A protein surface that mixes exposed apolar side chains with accessible backbone groups poses two chemical problems at once: a binder has to cover the former while replacing the hydrogen bonds that the latter made with water. The site examined here, on a protein annotated as histone acetyltransferase HPA2 and related acetyltransferase, was of this kind, and the binder was a nanobody. All structures and effects on binding described below were predicted by computation, not measured. Residues are numbered sequentially along each chain, not by an antibody scheme.

Target sequence: MSTYYFVAASERFLTHTDRLEEVFQERLYNYSRAGKPIDFWLVKNPKFLQLDTFQLMISAIPSPTASIISTDEKFIEFLKLRLEFVVKGTFESKNSNSHAILTSIE

Starting nanobody: EVQLVESGGGLVQPGGSLRLSCTASGMISDDDTMGWYRQAPGNQRELAATILNKRFKYYADSVKGRFTISRDKNTVYLQMNSLKPEDTAVYYCHLNPLDEGFEVGNYWGQGTQVTVSS

Modelled complex:
């Protein structure tokens, strides 16, 4: 069982905001200097948001959705504060199913 | 199991260009991150460029404006222009899958040598 943290919004918002690009550039720069492996991903229309537990959360988000997913809770908290119009959540997954649920709807 | 096959390295003069390519064999997703690291003799391996979800591109300051990363399905490319002697390194293709069962950075190519010299 692994815990993922995420923010979600419309795909249009997440892919057209300079604020996310600035955050990613700074974060990746710091990871590179520290030798830290990348532990976050941008996922368009993630399968896990289709679960019943998230339906109310995403009901006000224009389709298609997108999410930034990480194992780093502090990074996701930072994203929630830095980005407007995103929602924040937590997802727990069994190790054997994580890829099939975390990835984009085909 | 994913395997990464790199090509495009070589010897060039300063100011020259090279294009690296790397193809992932096996099942990968657009959500997986691909990129290029490099390691010069005596230095730690450093991130040169990466592309997240085939869209967000990062470049190290030392290569920004000269290198261009792109991805088409399972293949990532690194176009290297205006090469300098300090770009001399072994360049490694990297795949960072979105999956809790993988260690971060657990898929690497064997590396391709890029040498920039008169």
């Amino acid at each position: 069982m692994s815990t993922y943290y995420f923010v979600a919004a419309s795909e249009r918002f997440l892919t057209h905001t300079d604020r996310l690009e600035e955050v990613f550039q700074e974060r990746l720069y710091n990871y590179s200097r520290a030798g830290k492996p990348i532990d976050f991903w941008l996922v368009k229309n993630p399968k896990f948001l289709q679960l019943d537990t998230f339906q109310l959360m995403i009901s006000a988000i224009p389709s298609p959705t997108a999410s930034i997913i990480s194992t780093d809770e502090k990074f996701i908290e930072f994203l929630k504060l830095r980005l407007e119009f995103v929602v924040k959540g937590t997802f727990e997954s069994k190790n054997s199913n994580s890829h099939a649920i975390l990835t984009s709807i085909e | 199991e994913v395997q990464l096959v790199e090509s495009g390295g070589g010897l060039v003069q300063p100011g020259g260009s090279l294009r690296l390519s790397c193809t992932a064999s096996g099942m990968i997703s657009d959500d997986d991150t691909m990129g290029w690291y490099r390691q010069a003799p005596g230095n730690q391996r450093e991130l040169a460029a990466t592309i997240l979800n085939k869209r967000f591109k990062y470049y190290a300051d030392s290569v920004k404006g000269r290198f261009t990363i792109s991805r088409d399905k399972n293949t990532v490319y690194l176009q290297m222009n205006s090469l300098k002697p300090e770009d001399t390194a072994v360049y490694y293709c990297h795949l960072n899958p979105l999956d809790e069962g993988f260690e971060v950075g657990n898929y690497w190519g064997q590396g391709t040598q890029v040498t920039v010299s008169s």

In the starting model, the nanobody's CDR2 lay against the target helix carrying Phe24 and Leu28, while CDR1 and CDR3 met the strand bearing Trp41 and the target's C-terminal segment. Each variant was made from the running best, initially this design, and compared with it.

The first substitution, D31S, left the ranking about the same and was not kept. In CDR1, Asp31 had rested against target Val43 and hydrogen-bonded to Ser104. Serine preserved only the Val43 contact, which suggested that those hydrogen bonds contributed little.

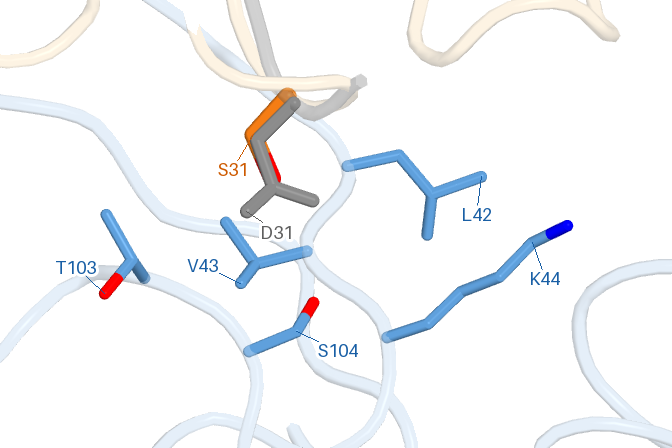
D31S is shown near target Val43 and Ser104, with the old side chain gray, the new one orange and target residues blue. These views use one predicted model apiece and draw its polar contacts as dashes; the description keeps to bonds found in a majority of the models.

T50D+L52V+G101A ranked far lower and could not be placed reliably on the target. In CDR2, Leu52 had covered target Phe24 and Phe40, with Thr50 grazing target Leu28 and Ile38; Gly101 of CDR3 was peripheral. Shortening the leucine and bringing a carboxylate to this apolar patch were both plausible causes.

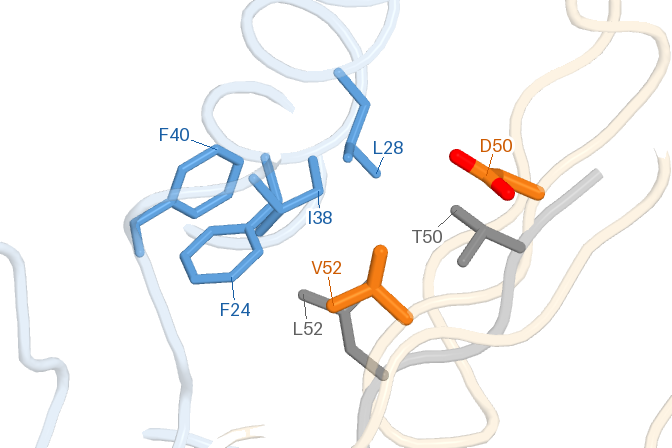
L52V and T50D are shown with target Phe24, Leu28, Ile38 and Phe40.

T33N was more likely to bind, by the model, and became the running best. Thr33 of CDR1 had only brushed target Trp41, whereas asparagine hydrogen-bonded to the backbone of target Phe40, presumably because its amide reached farther than the hydroxyl. Binder Thr50 also settled against target Leu28 and Ile38, although binder Asn53 lost contact with target Lys44.

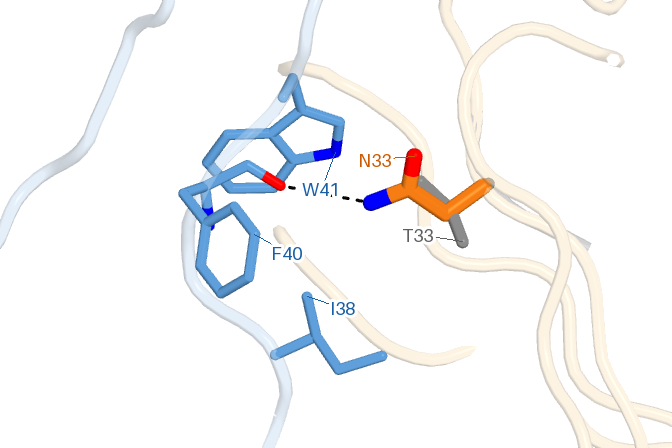
T33N is shown beside target Ile38, Phe40 and Trp41.

With Y58R, the design ranked far lower, and no dependable complex emerged. Tyr58 of CDR2 had lain across Gln25, Leu28 and Tyr29 of the target helix. A flexible, charged arginine probably could not replace a flat ring on this largely apolar face.

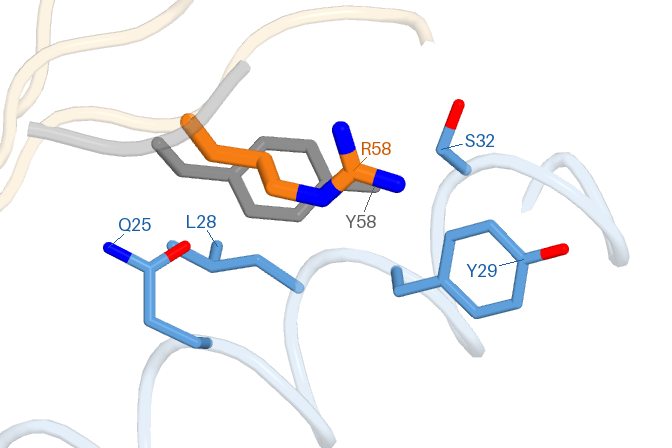
Y58R is shown with target Gln25, Leu28, Tyr29 and Ser32.

D31G+P97S+L98Y ranked lower and was discarded. In CDR3, Leu98 had touched target Trp41 and Leu102; in a shifted pose, tyrosine kept Trp41 and reached target Val43, Ile69 and Phe91. Binder Gly31 gave up the contacts with target Val43 and Ser104, and binder position 97 stayed marginal. The contacts, with gains as well as losses, did not clearly explain the decline.

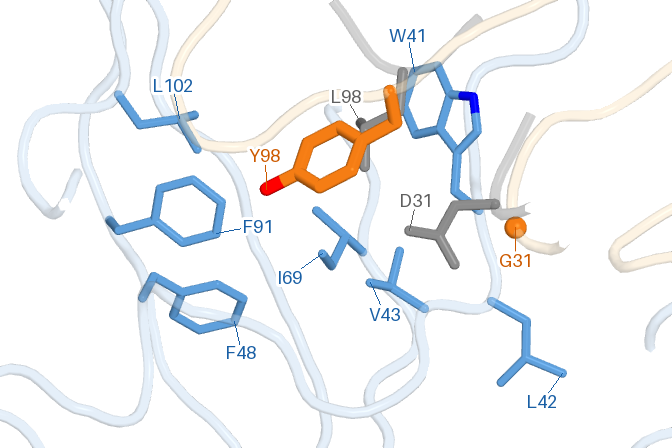
L98Y and D31G are shown with target Trp41, Val43, Ile69, Phe91 and Leu102.

The model judged D31F+N96S+V104R far less likely to bind. In CDR3, Ser96 retained the hydrogen bonds of Asn96 to target Ile38 and Trp41 but no longer lay against the tryptophan. Binder Phe31 traded the bonds to target Ser104 for contact with Lys44 and Thr103, while binder Arg104, like the valine, found no steady partner. Binder Arg55 also came close to target Lys44, so charge repulsion may have compounded the lost packing.

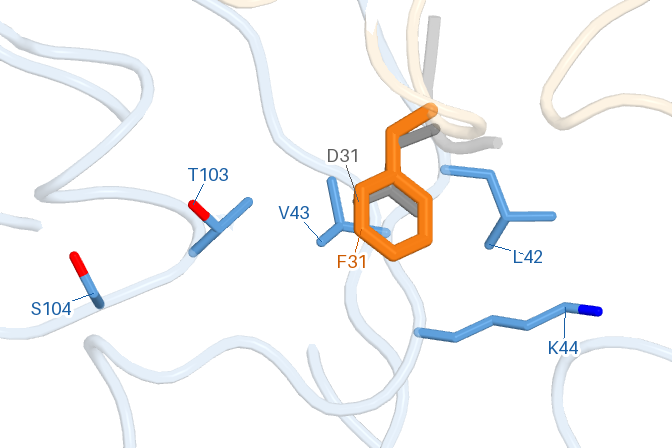
D31F is shown near target Val43, Lys44, Thr103 and Ser104.

L98I made no appreciable difference to the ranking, and leucine was retained. Both isomers contacted target Trp41 and Leu102, so the position of the branch appeared unimportant.

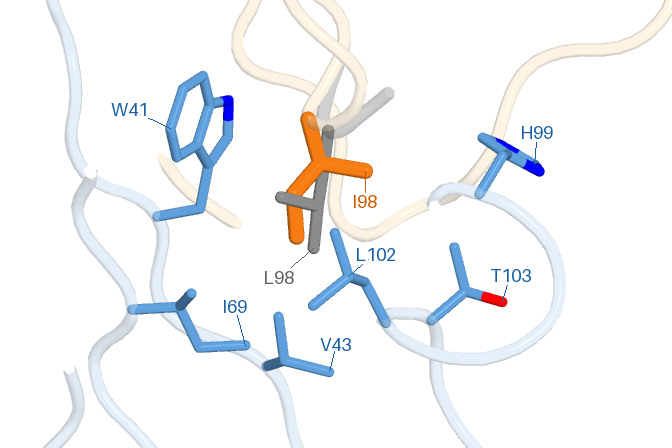
L98I is shown beside target Trp41 and Leu102.

F56I+L98D+E100R ranked far lower, with no trustworthy binding geometry. Phe56 of CDR2 had leaned on target Glu21 and Phe24, and Glu100 of CDR3 had scarcely reached target His99. Losing the ring may have mattered, as may replacing binder Leu98 with a carboxylate, which would be costly to desolvate beside target Trp41 and Leu102.

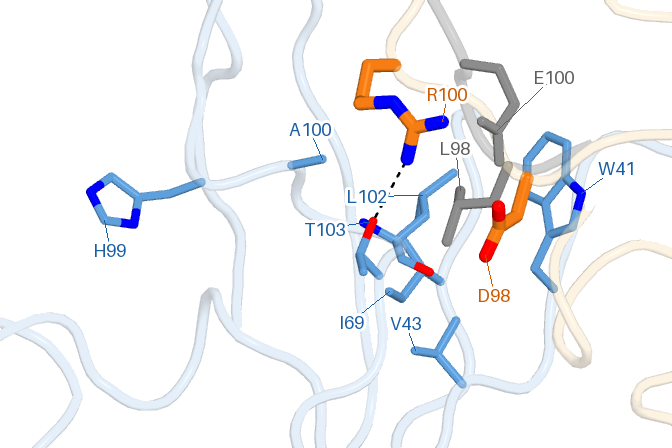
L98D and E100R are shown with target Trp41, His99 and Leu102.

Y58T+N96G+D99E was likewise far less likely to bind, by the model, and its placement was uncertain. It removed both the tyrosine ring from the target helix and the asparagine side chain from target Ile38 and Trp41. Either loss seemed more serious than lengthening Asp99 of CDR3, which had contacted target Ser98 and His99, although the effects were not separated.

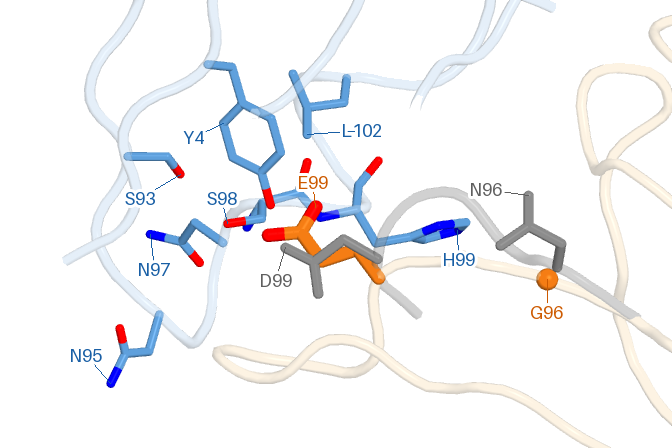
D99E and N96G are shown laid onto the earlier design's pose, with target Tyr4, Ser98, His99 and Leu102.

R55M+Y58R+D99I also ranked far lower and yielded no convincing pose. Arg55 of CDR2 had hydrogen-bonded to the backbone of target Thr15, and binder Asp99 had met target Ser98 and His99. Because Y58R alone had caused a large fall, little could be inferred about the other two substitutions.

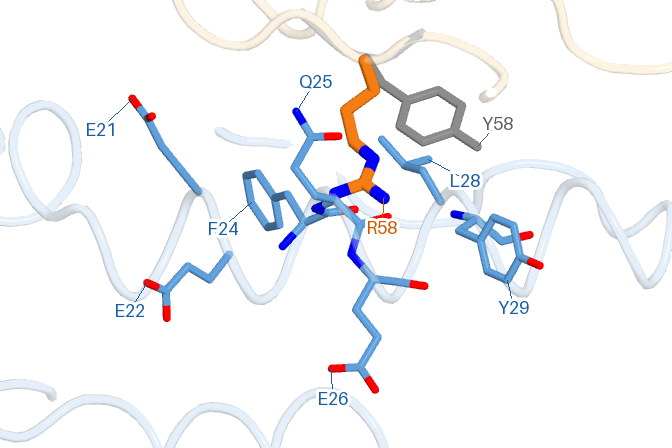
Y58R is shown laid onto the earlier design's pose, near target Gln25, Leu28 and Tyr29.

L52I+R55V+F56W ranked higher and was carried forward with T33N. Where binder Phe56 had met target Glu21 and Phe24, tryptophan additionally covered Leu14 through Thr17 and Leu20, and hydrogen-bonded to the Leu14 backbone. Binder Ile52 still contacted target Phe24 and Phe40, and binder Val55 stayed against target Thr15 without arginine's hydrogen bond. The indole, which combines a broad face with an NH donor, was the likeliest source of the gain, but it was not tested alone.

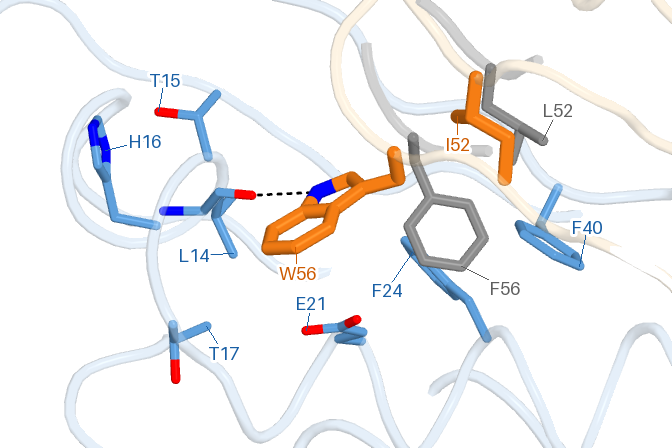
F56W and L52I are shown with target Leu14, Thr15, Glu21, Phe24 and Phe40.

F102Y ranked level with the running best and was not adopted. Phe102 of CDR3 had only skimmed target Thr71, and tyrosine made no persistent contact, apparently leaving its hydroxyl without a partner on the target.

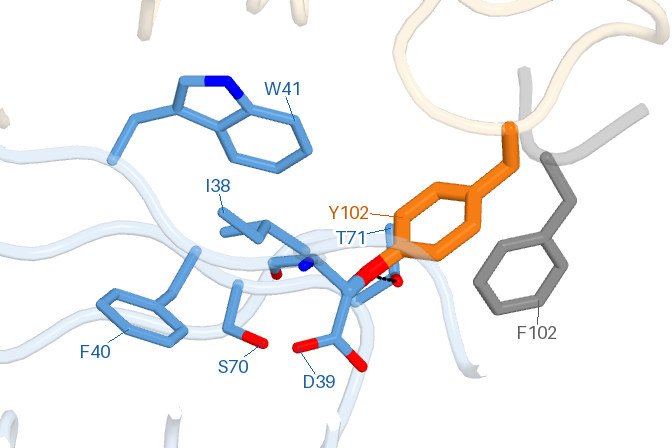
F102Y is shown with target Trp41, Ser70 and Thr71.

By the model, D31R+N53S+P97S was more likely to bind, and it became the running best. Binder position 31 left target Val43 and Ser104 for Ile105. Ser53 of CDR2 kept asparagine's hydrogen bond to the target Leu42 backbone, and binder Ser97 remained at the fringe of target Trp41. The pose shifted: binder Ile52 exchanged target Phe24 for Leu28 and Ile38, and binder Leu98 exchanged target Leu102 for Tyr4. The benefit may have come from this reseating, which could not be assigned to any one substitution.

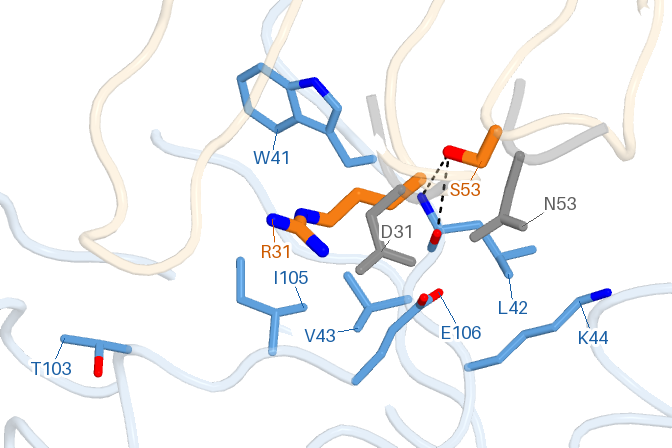
D31R and N53S are shown with target Leu42, Val43, Ile105 and Glu106.

G101S left the predicted likelihood of binding essentially unchanged and was not kept. Binder Gly101 had lightly touched target Thr103, whereas serine had no stable contact. Neighbouring binder Phe102 also lost its contact with Thr103, at no evident cost.

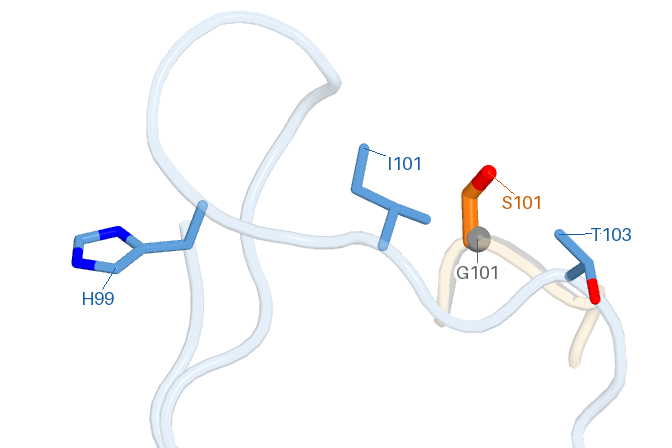
G101S is shown near target His99, Ile101 and Thr103.

R31L+I52Y+S53H ranked far lower, and the model could not position it with confidence. Binder Ile52 had fitted among target Leu28, Ile38 and Phe40, with binder Ser53 against target Leu42, so two adjacent rings may have overcrowded the region. A contribution from replacing binder Arg31 at target Ile105 could not be excluded.

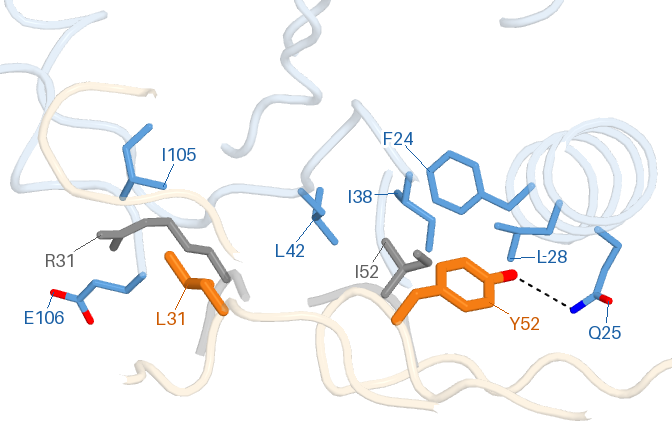
R31L and I52Y are shown with target Phe24, Leu28, Ile38 and Ile105.

N106H ranked about the same, and the running best stood. Asn106 of CDR3 had hardly reached target Pro37, whereas histidine rested against it. That gain was perhaps offset elsewhere, as binder Asn96 lost a hydrogen bond to target Trp41 and binder Phe102 parted from target Ile69.

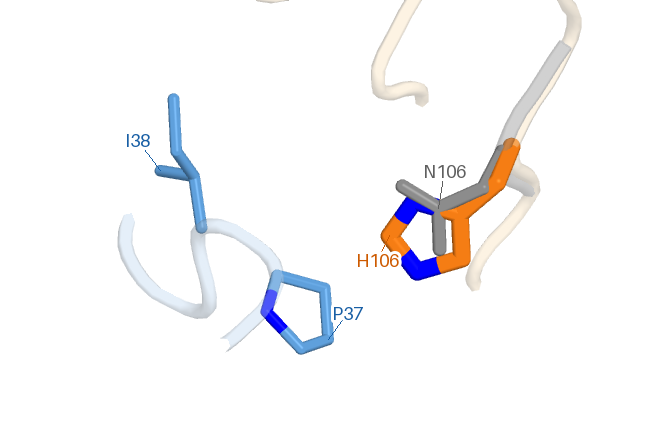
N106H is shown beside target Pro37 and Ile38.

The best design overall was therefore D31R+T33N+L52I+N53S+R55V+F56W+P97S. It ranked far higher than the starting nanobody, and its interface was predicted with confidence.

Final sequence: EVQLVESGGGLVQPGGSLRLSCTASGMISDRDNMGWYRQAPGNQRELAATIISKVWKYYADSVKGRFTISRDKNTVYLQMNSLKPEDTAVYYCHLNSLDEGFEVGNYWGQGTQVTVSS

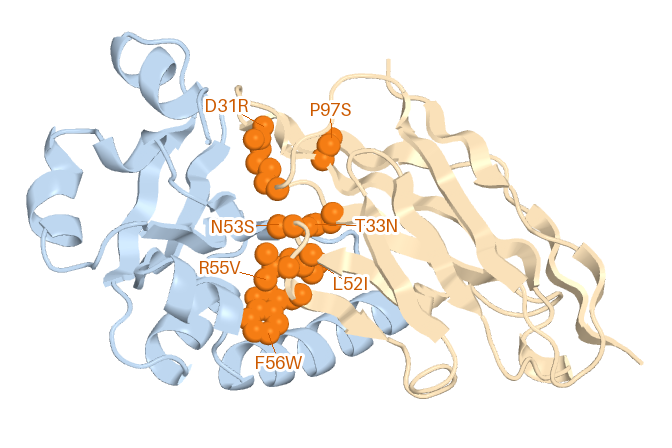
The final complex is shown with the target pale blue, the binder pale orange and the side chains that differ from the start as orange spheres.

Taken together, the predictions favored a binder that laid aromatic rings on the target's helices and offered small polar side chains to its backbone. In CDR2, this meant tryptophan at position 56, spanning target Leu14 to Phe24, tyrosine at 58 against target Gln25, Leu28 and Tyr29, and a medium-sized aliphatic residue at 52 beside target Phe40. Binder Asn33, Ser53 and Asn96 engaged the backbone of target Phe40, Leu42 and Ile38, respectively, with T33N the only gain isolated by a single substitution. Leucine or isoleucine suited binder position 98, next to target Trp41. Binder Phe102 ended among target Tyr4, Ile69 and Phe91, although it was not varied in that pose.

The model did not require aspartate at binder position 31, and was indifferent to the single substitutions at 101 and 106. It clearly disfavored arginine at 58. On the weaker evidence of combined substitutions, it also argued against carboxylates at binder positions 50 and 98, loss of the ring at 56, shortening of Asn96, and bulky rings at 52 and 53.